The starting design was a helical minibinder of 65 residues, set against a Ulp1 family isopeptidase from Hyphomicrobiales. All structures and binding outcomes described here were computed, and none was measured in an assay.

Target sequence: MEAAPAPAARARSGTYRGFPLVDLTAPTPSESRDDANSVRPFPSTSADAQIGALDPTASSHGRGLVLQDTEWLGDEHIDRDCRLQEQDLQRYHPNLAARTRFVNPLIVLNYLRSDHDGVVRTEFQRIVDDDNGNDAADFLFLPVINADPEDPNSLGNHWSLLFVDRSDRGRPVAYHYDSYGGLNNKDAEHLAGRLDLRLEPAGMARQRNGYDCGVFVVDGTRALVRQLEQGREPHLLNFSDLVANRQALQNRLRG

Starting binder: MIRNRLLRNAKNLTLDEIFFVFVVQAKALIKKGGSDEDFDELFDEYVEAVREYVRHKRREREEKQ

A model of the two together, with the target as the first chain:
Amino acid sequence: MEAAPAPAARARSGTYRGFPLVDLTAPTPSESRDDANSVRPFPSTSADAQIGALDPTASSHGRGLVLQDTEWLGDEHIDRDCRLQEQDLQRYHPNLAARTRFVNPLIVLNYLRSDHDGVVRTEFQRIVDDDNGNDAADFLFLPVINADPEDPNSLGNHWSLLFVDRSDRGRPVAYHYDSYGGLNNKDAEHLAGRLDLRLEPAGMARQRNGYDCGVFVVDGTRALVRQLEQGREPHLLNFSDLVANRQALQNRLRG
Amino acid sequence: MIRNRLLRNAKNLTLDEIFFVFVVQAKALIKKGGSDEDFDELFDEYVEAVREYVRHKRREREEKQ
Repeated sequence: MEAAPAPAARARSGTYRGFPLVDLTAPTPSESRDDANSVRPFPSTSADAQIGALDPTASSHGRGLVLQDTEWLGDEHIDRDCRLQEQDLQRYHPNLAARTRFVNPLIVLNYLRSDHDGVVRTEFQRIVDDDNGNDAADFLFLPVINADPEDPNSLGNHWSLLFVDRSDRGRPVAYHYDSYGGLNNKDAEHLAGRLDLRLEPAGMARQRNGYDCGVFVVDGTRALVRQLEQGREPHLLNFSDLVANRQALQNRLRG
Repeated sequence: MIRNRLLRNAKNLTLDEIFFVFVVQAKALIKKGGSDEDFDELFDEYVEAVREYVRHKRREREEKQ
């Protein structure tokens, strides 16, 4: 099963300048250097210099994540919005929330990068289990990025969504939603294979620009969750008419 | 180099997940013949991610008291 040809991964293998964690939320109240309990980094806090002269309180709020009008979403934008969705689901539909997982995009990427299927399955089992060790998750949302798993410096340049329905544990299935014509089909096939999932085709609206794929992932996730809240069966879910709304996402990320 | 991806996500990961990512990244660097600088950056990021996790858990415990 060949994935659709996808030149985009070759078009972007950029490096990026990460910024270190700027802990402006104030470290735990041990402002003194209590040596017994201190695990302080060696002072290479020169990472502040890479960020520039940011207002310490603006950045340290832990509040507000800025997404520019044509910026590609990073892991943090997707994860932040998924956590907002999780919180809303927990508040208004706790039974469904207990059976649903929003997986951090970096974890999904490392399912693909790992050289050991057993480790991946162990990590996946931890996510599907509840606090009592019972297998509780029926539904999982896995953001997929097309970073080259053989290249630790590959950043990837296209987000898609793998939705897992394992409500029937004997017949788990994954649906791959890709707003760019299946650019990530190969990655989705590899991921589904590693997680022992059957992959089914699924429809999603096509993005009309080069930077909204992550918005389709978060809005597709929201649409799926709403349909699950309404009791829709997963095989009936499709997004051929999804309208991605970057501005709404920008507003939610700002807080 | 994928800098700080783990650190930026650390507040939303468990300790087991932070370790899983670190091990996968380290193995990938070994396969590619990563430089000492590459490993130093990965180790530094992992240490900072664990510190963020510990700080978060300490804060949670203090708020329960």

The binder's first helix lay across target Leu106, with its Arg5 and Arg8 forming salt bridges to target Asp75 and Glu76. Its second helix set Phe20, Val21 and Val24 around target Asn110, while Ala28, Leu29 and Lys32 reached target Pro152. Each variant was built on the best design so far, called the parent sequence.

## Variant 1

The binder received glutamine in place of Glu17, which touched target Ile107, and valine in place of Ala28, which touched target Pro152. With these edits, predicted binding improved, and both were carried forward.

In a shifted pose, both contacts persisted, Gln17 hydrogen-bonded to target Glu123, and binder Phe20 reached target Ile107. Trading an acid for an amide near Glu123 plausibly helped, although valine's share could not be separated.

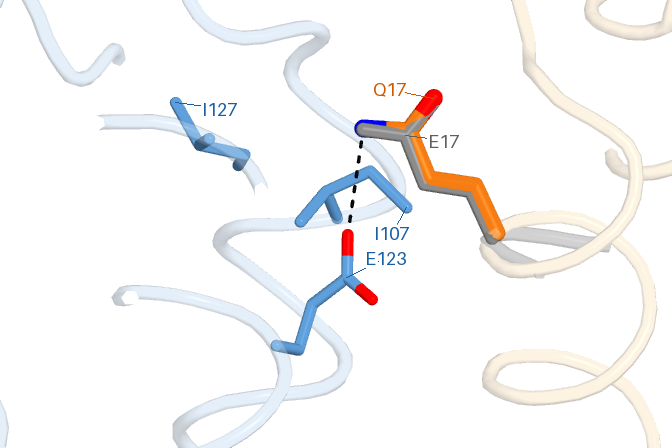
Glutamine (orange) in place of Glu17 (gray), with target Ile107, Glu123 and Ile127 (blue). Only one of the repeated predictions is pictured each time, with dashes for its possible hydrogen bonds; the text goes by what most predictions agree on, which may be fewer bonds.

## Variant 2

The edits were proline in place of Arg3 and lysine in place of Asn4, loop residues without lasting target contacts. The predicted affinity trailed that of the parent sequence.

The binder sat differently, with Pro3 grazing target Asp75, Leu106 and Leu155, and Lys4 grazing target Asn153 and Leu155. These faint contacts did not explain the loss.

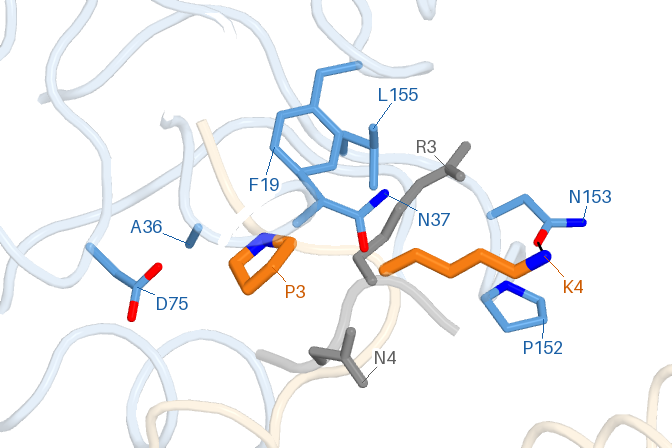
Proline and lysine in place of Arg3 and Asn4, with target Asp75, Asn153 and Leu155, the parent overlaid on the new pose.

## Variant 3

This variant put phenylalanine in place of Arg3, lysine in place of Asn4 and serine in place of Asn12. Only Asn12 had engaged the target, hydrogen-bonding to its Asp79 and touching its Arg83. The prediction was reduced binding.

None of the new residues held a contact. The pose shifted, and binder Gln17 lost its bond to target Glu123, while binder Gln25 gained one to target Asn110. The lost bonds may have outweighed that gain.

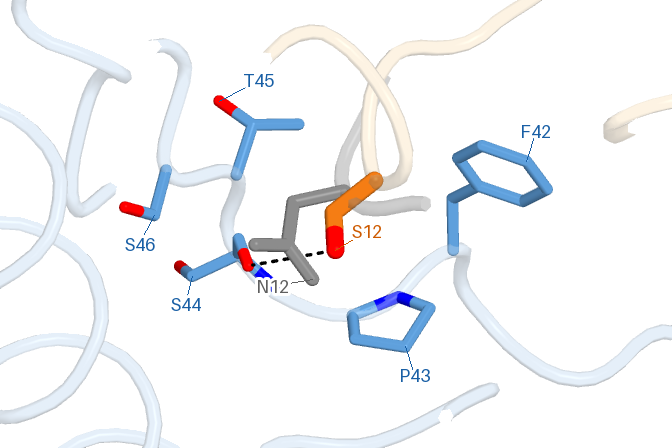
Serine in place of Asn12, with target Phe42 through Ser46, the parent overlaid on the new pose.

## Variant 4

Glutamine went in place of Ile2, which touched target Asn153, and threonine in place of Val24, which lay against target Asn110, Arg113 and Ser114. The variant was expected to bind on par with the parent sequence, which was retained.

Gln2 made no lasting contact, and binder Gln17 lost its hydrogen bond, suggesting that bond was not essential. Thr24 kept valine's neighbours, probably because the two have similar branched shapes.

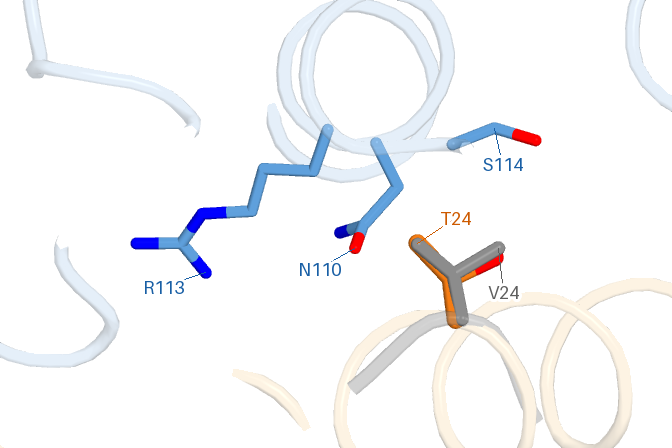
Threonine in place of Val24, with target Asn110, Arg113 and Ser114, the parent overlaid on the new pose.

## Variant 5

The binder took glutamate in place of Arg5, lysine in place of Leu7 and tyrosine in place of Phe20. Arg5 had paired with target Asp75, Leu7 had no regular partner, and Phe20 had nestled among target Ile107, Asn110, Tyr111, Val119 and Glu123. Together, the edits were predicted to be highly detrimental to binding.

No reliable pose emerged. Glutamate might have repelled target Asp75, or tyrosine's hydroxyl might have crowded the ring's site.

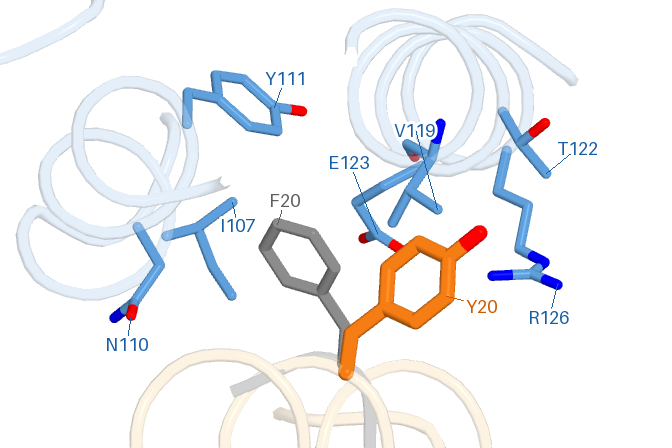
Tyrosine in place of Phe20, overlaid on the parent's pose, with target Ile107, Tyr111, Val119 and Glu123.

## Variant 6

Proline in place of Arg3 and lysine in place of Asn4 returned, alongside glutamate in place of Gln17 and tyrosine in place of His56. Only Gln17 had held target contacts, with Ile107 and Glu123. With these edits, predicted binding weakened sharply.

In a different pose, Pro3 brushed the target, Lys4 met target Asn153, and Tyr56 stayed free. Glu17 still touched target Ile107 but lacked the hydrogen bond. The drop exceeded that of variant 2, consistent with an acid being unwelcome here, though Tyr56 could have contributed.

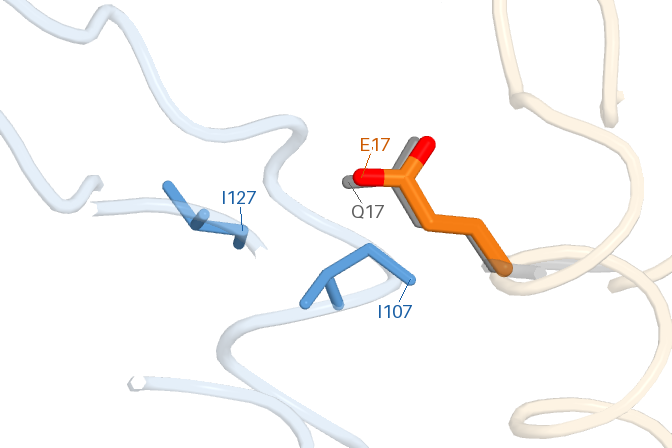
Glutamate in place of Gln17, with target Ile107 and Ile127, the parent overlaid on the new pose.

## Variant 7

The edits were serine in place of Ile2, glutamate in place of Leu6, methionine in place of Arg8 and isoleucine in place of Glu41. Ile2 had touched target Asn153 and Leu6 target Leu106, while the others lacked stable partners in this parent. The computed affinity fell far below that of the parent sequence.

The binder could not be placed with confidence. Putting a charge against the nonpolar target Leu106 was one possible cause.

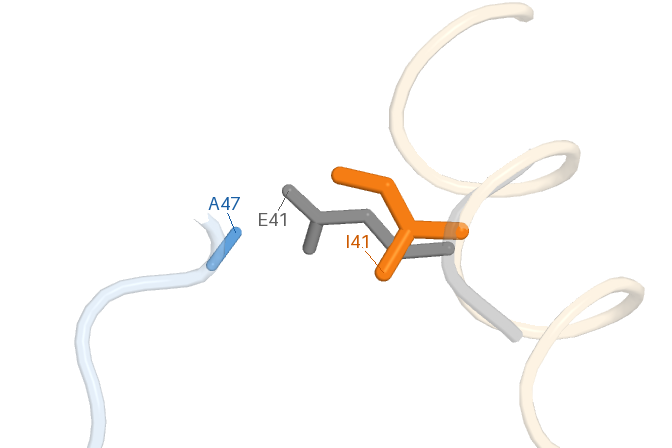
Isoleucine in place of Glu41, overlaid on the parent's pose, with target Ala47.

## Variant 8

This variant put lysine in place of Asn4, arginine in place of Lys11 and glutamate in place of Arg59, none of which had consistently touched the target. The prediction was enhanced binding, and all three edits were kept.

Lys4 brushed target Ser30 and Glu31, Arg11 target Ser59 through His61, and Glu59 target His61. Such light contacts explained little, but the shifted pose also separated binder Arg5 from target Arg113, perhaps easing repulsion.

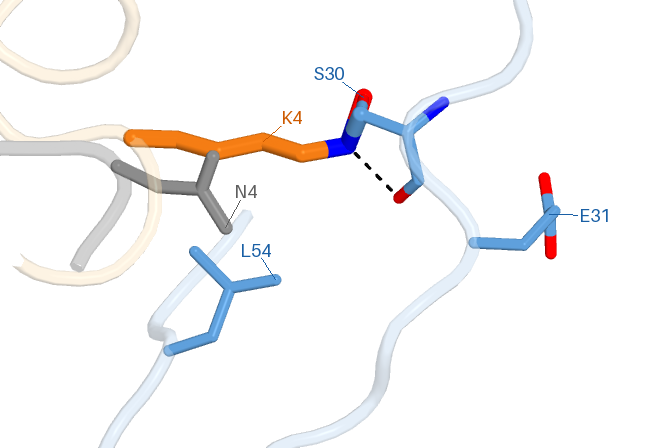
Lysine in place of Asn4, with target Ser30, Glu31 and Leu54, the parent overlaid on the new pose.

## Variant 9

The binder received valine in place of Ile2, glutamate in place of Lys4, asparagine in place of Arg5 and glutamate in place of Lys31. Ile2 had touched target Pro152 and Leu155, and Lys4 had grazed target Ser30 and Glu31. Arg5 and Lys31 had formed salt bridges to target Asp75 and Glu150. The variant was expected to bind more weakly than the parent sequence.

Val2 met target Leu109, Glu4 was free, and Asn5 only brushed target Leu106. Both bridges vanished, and binder Glu31 approached target Asp115. Poorer charge matching probably hurt, although binder Lys32 took over the bridge to target Glu150.

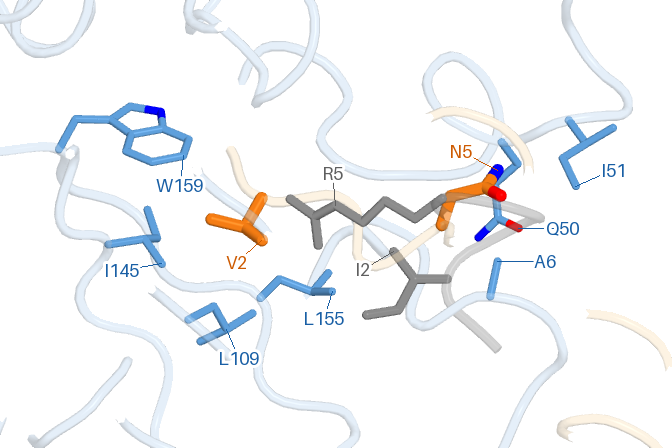
Asparagine in place of Arg5 and valine in place of Ile2, with target Leu109, Leu155 and Trp159.

## Variant 10

Proline went in place of the unengaged Arg3, and glutamine in place of Asn9, which hydrogen-bonded to target Asn104 and touched target Leu106. The pair was predicted to be roughly neutral for binding and was not kept.

Pro3 met target Leu155, and the longer Gln9 added a bond to the backbone of target Asp75. Binder Arg5, however, lost its packing against that aspartate and neared target Arg113 again, possibly cancelling the gains.

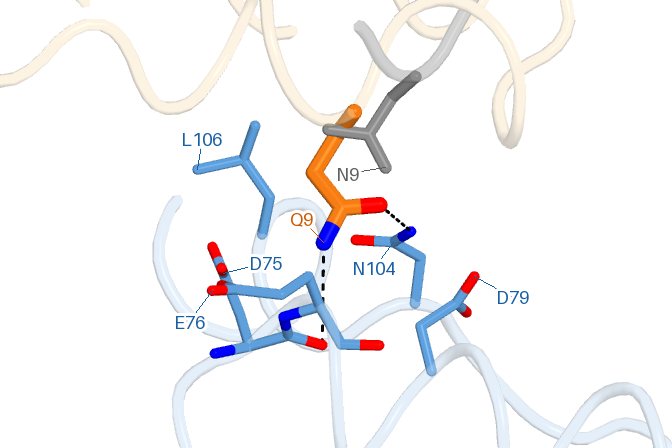
Glutamine in place of Asn9, with target Asp75, Asn104 and Leu106.

## Variant 11

The edits were glutamine in place of Arg5, glutamate in place of Asp44, arginine in place of Glu48 and glycine in place of Glu59. Arg5 had engaged target Asp75 and Leu106, Glu59 had grazed target His61, and the others were free. With these edits, modelled binding weakened greatly.

The binder adopted another pose in which no edited residue held a contact. An uncompensated loss of the salt bridge may have mattered, as may the third-helix edits, since glycine tends to destabilize helices.

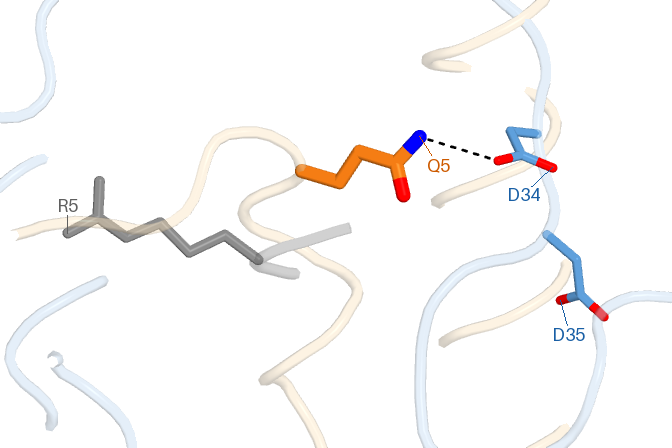
Glutamine in place of Arg5, with target Asp34 and Asp35, the parent overlaid on the new pose.

## Variant 12

This variant combined proline in place of Arg3, glutamine in place of both Arg5 and Asn9, and lysine in place of Ile30. Arg5 had paired with target Asp75 and Asn9 with target Asn104, both also touching target Leu106. Arg3 and Ile30 were unengaged. The predicted affinity exceeded that of the parent sequence, and all four edits were carried forward.

Pro3 rested on target Asn153 and Leu155, Gln5 stayed on target Leu106, and Lys30 was free. Gln9 hydrogen-bonded to target Asp75 and Asn104. Binder Arg8 gained a bridge to target Asp75, though binder Asn12 released target Asp79. Gln9 and Arg8 apparently took over Arg5's role, which could explain the contrast with variant 11.

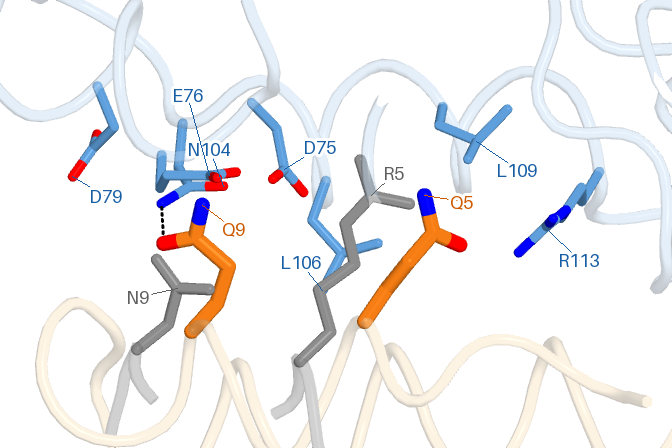
Glutamines in place of Arg5 and Asn9, with target Asp75, Asn104, Leu106 and Arg113.

## Variant 13

The binder took phenylalanine in place of Gln5, valine in place of Phe20, tyrosine in place of Val24 and glutamine in place of Gly34. Gln5 had touched target Leu106, Phe20 and Val24 had flanked target Asn110, and Gly34 was unengaged. The prediction was greatly reduced binding.

No trustworthy pose was found. Valine may have underfilled the ring's site, while tyrosine may have overfilled the space at position 24.

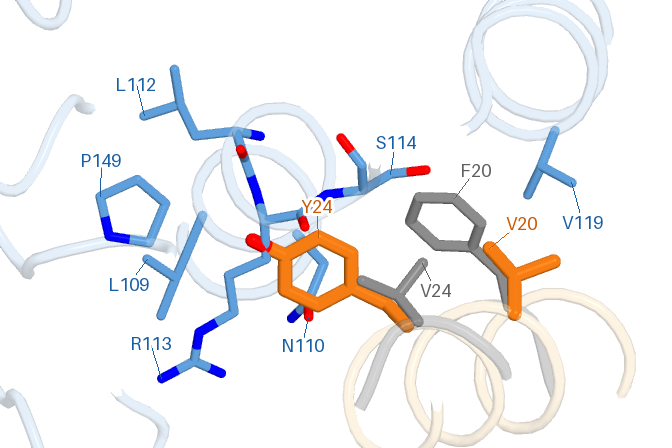
Tyrosine in place of Val24 and valine in place of Phe20, overlaid on the parent's pose, with target Asn110, Arg113 and Val119.

## Variant 14

Arginine went in place of both Gln9 and Lys32, and aspartate in place of the unengaged Glu41. Gln9 had contacted target Asp75, Asn104 and Leu106, and Lys32 target Glu150. The variant was expected to bind far more weakly than the parent sequence.

Arg32 moved onto target Pro152. Arg9 formed salt bridges with target Asp75 and Glu76 but left target Asn104 and Leu106. Despite new contacts elsewhere, binder Pro3, Gln5 and Arg8 lost their holds on target Leu155, Leu106 and Asp75, respectively. The long arginine may have displaced a better-fitting network.

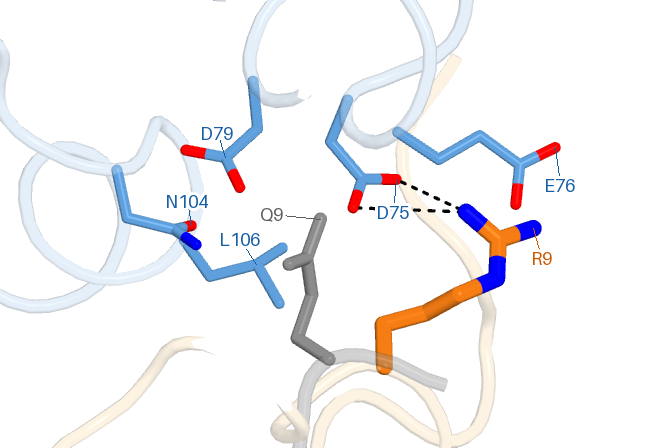
Arginine in place of Gln9, with target Asp75, Glu76, Asn104 and Leu106.

## Variant 15

The edits were isoleucine in place of both Arg8 and Gln9, and aspartate in place of Phe20. Arg8 and Gln9 had formed the polar network around target Asp75, and Phe20 had filled the site beside target Tyr111. The combination was predicted to be severely detrimental to binding.

The pose was too uncertain to interpret. Isoleucine side chains cannot hydrogen-bond, and aspartate probably suited neither the site's nonpolar walls nor target Glu123.

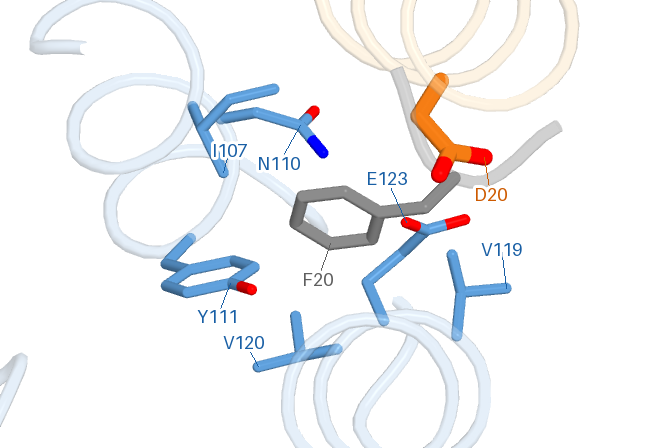
Aspartate in place of Phe20, with target Ile107, Tyr111, Val119 and Glu123.

## What the predictions favored

Variant 12 was the best design overall, with a confidently modelled interface and far better predicted binding than the start.

Final binder: MIPKQLLRQARNLTLDQIFFVFVVQAKVLKKKGGSDEDFDELFDEYVEAVREYVRHKREEREEKQ

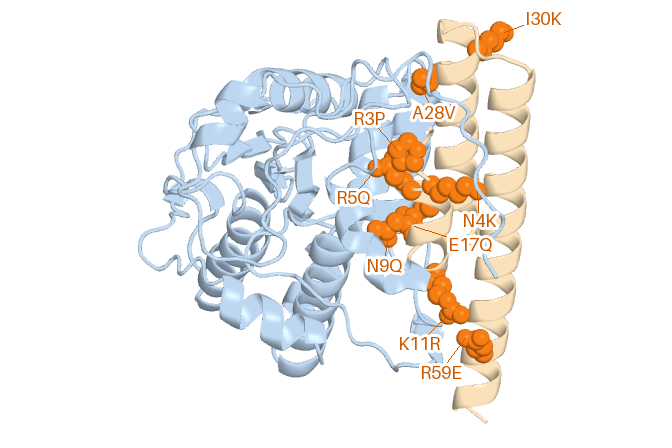
The final complex, with the target pale blue, the binder pale orange and side chains that differ from the start as orange spheres.

On the binder's second helix, the predictions favored phenylalanine at position 20, among target Ile107, Tyr111 and Val119, with compact side chains at 21, 24 and 28. They favored a neutral amide at 17 facing target Glu123, and the best design kept an acid at 16 for target Arg126 and a lysine at 31 for target Glu150.

On the first helix, they favored covering target Leu106 while giving target Asp75 a positive partner. The best arrangement used arginine at 8 and glutamines at 5 and 9, the latter also bonding to target Asn104. Gln5 and the loop's Pro3 depended on context, since both also appeared in poorer variants.

The predictions argued against replacing Phe20, adding bulk at 24, putting arginine or isoleucine at 9, and placing acids at 5, 6, 17 or 31. Each warning came from combined edits, so none was proof about a single residue.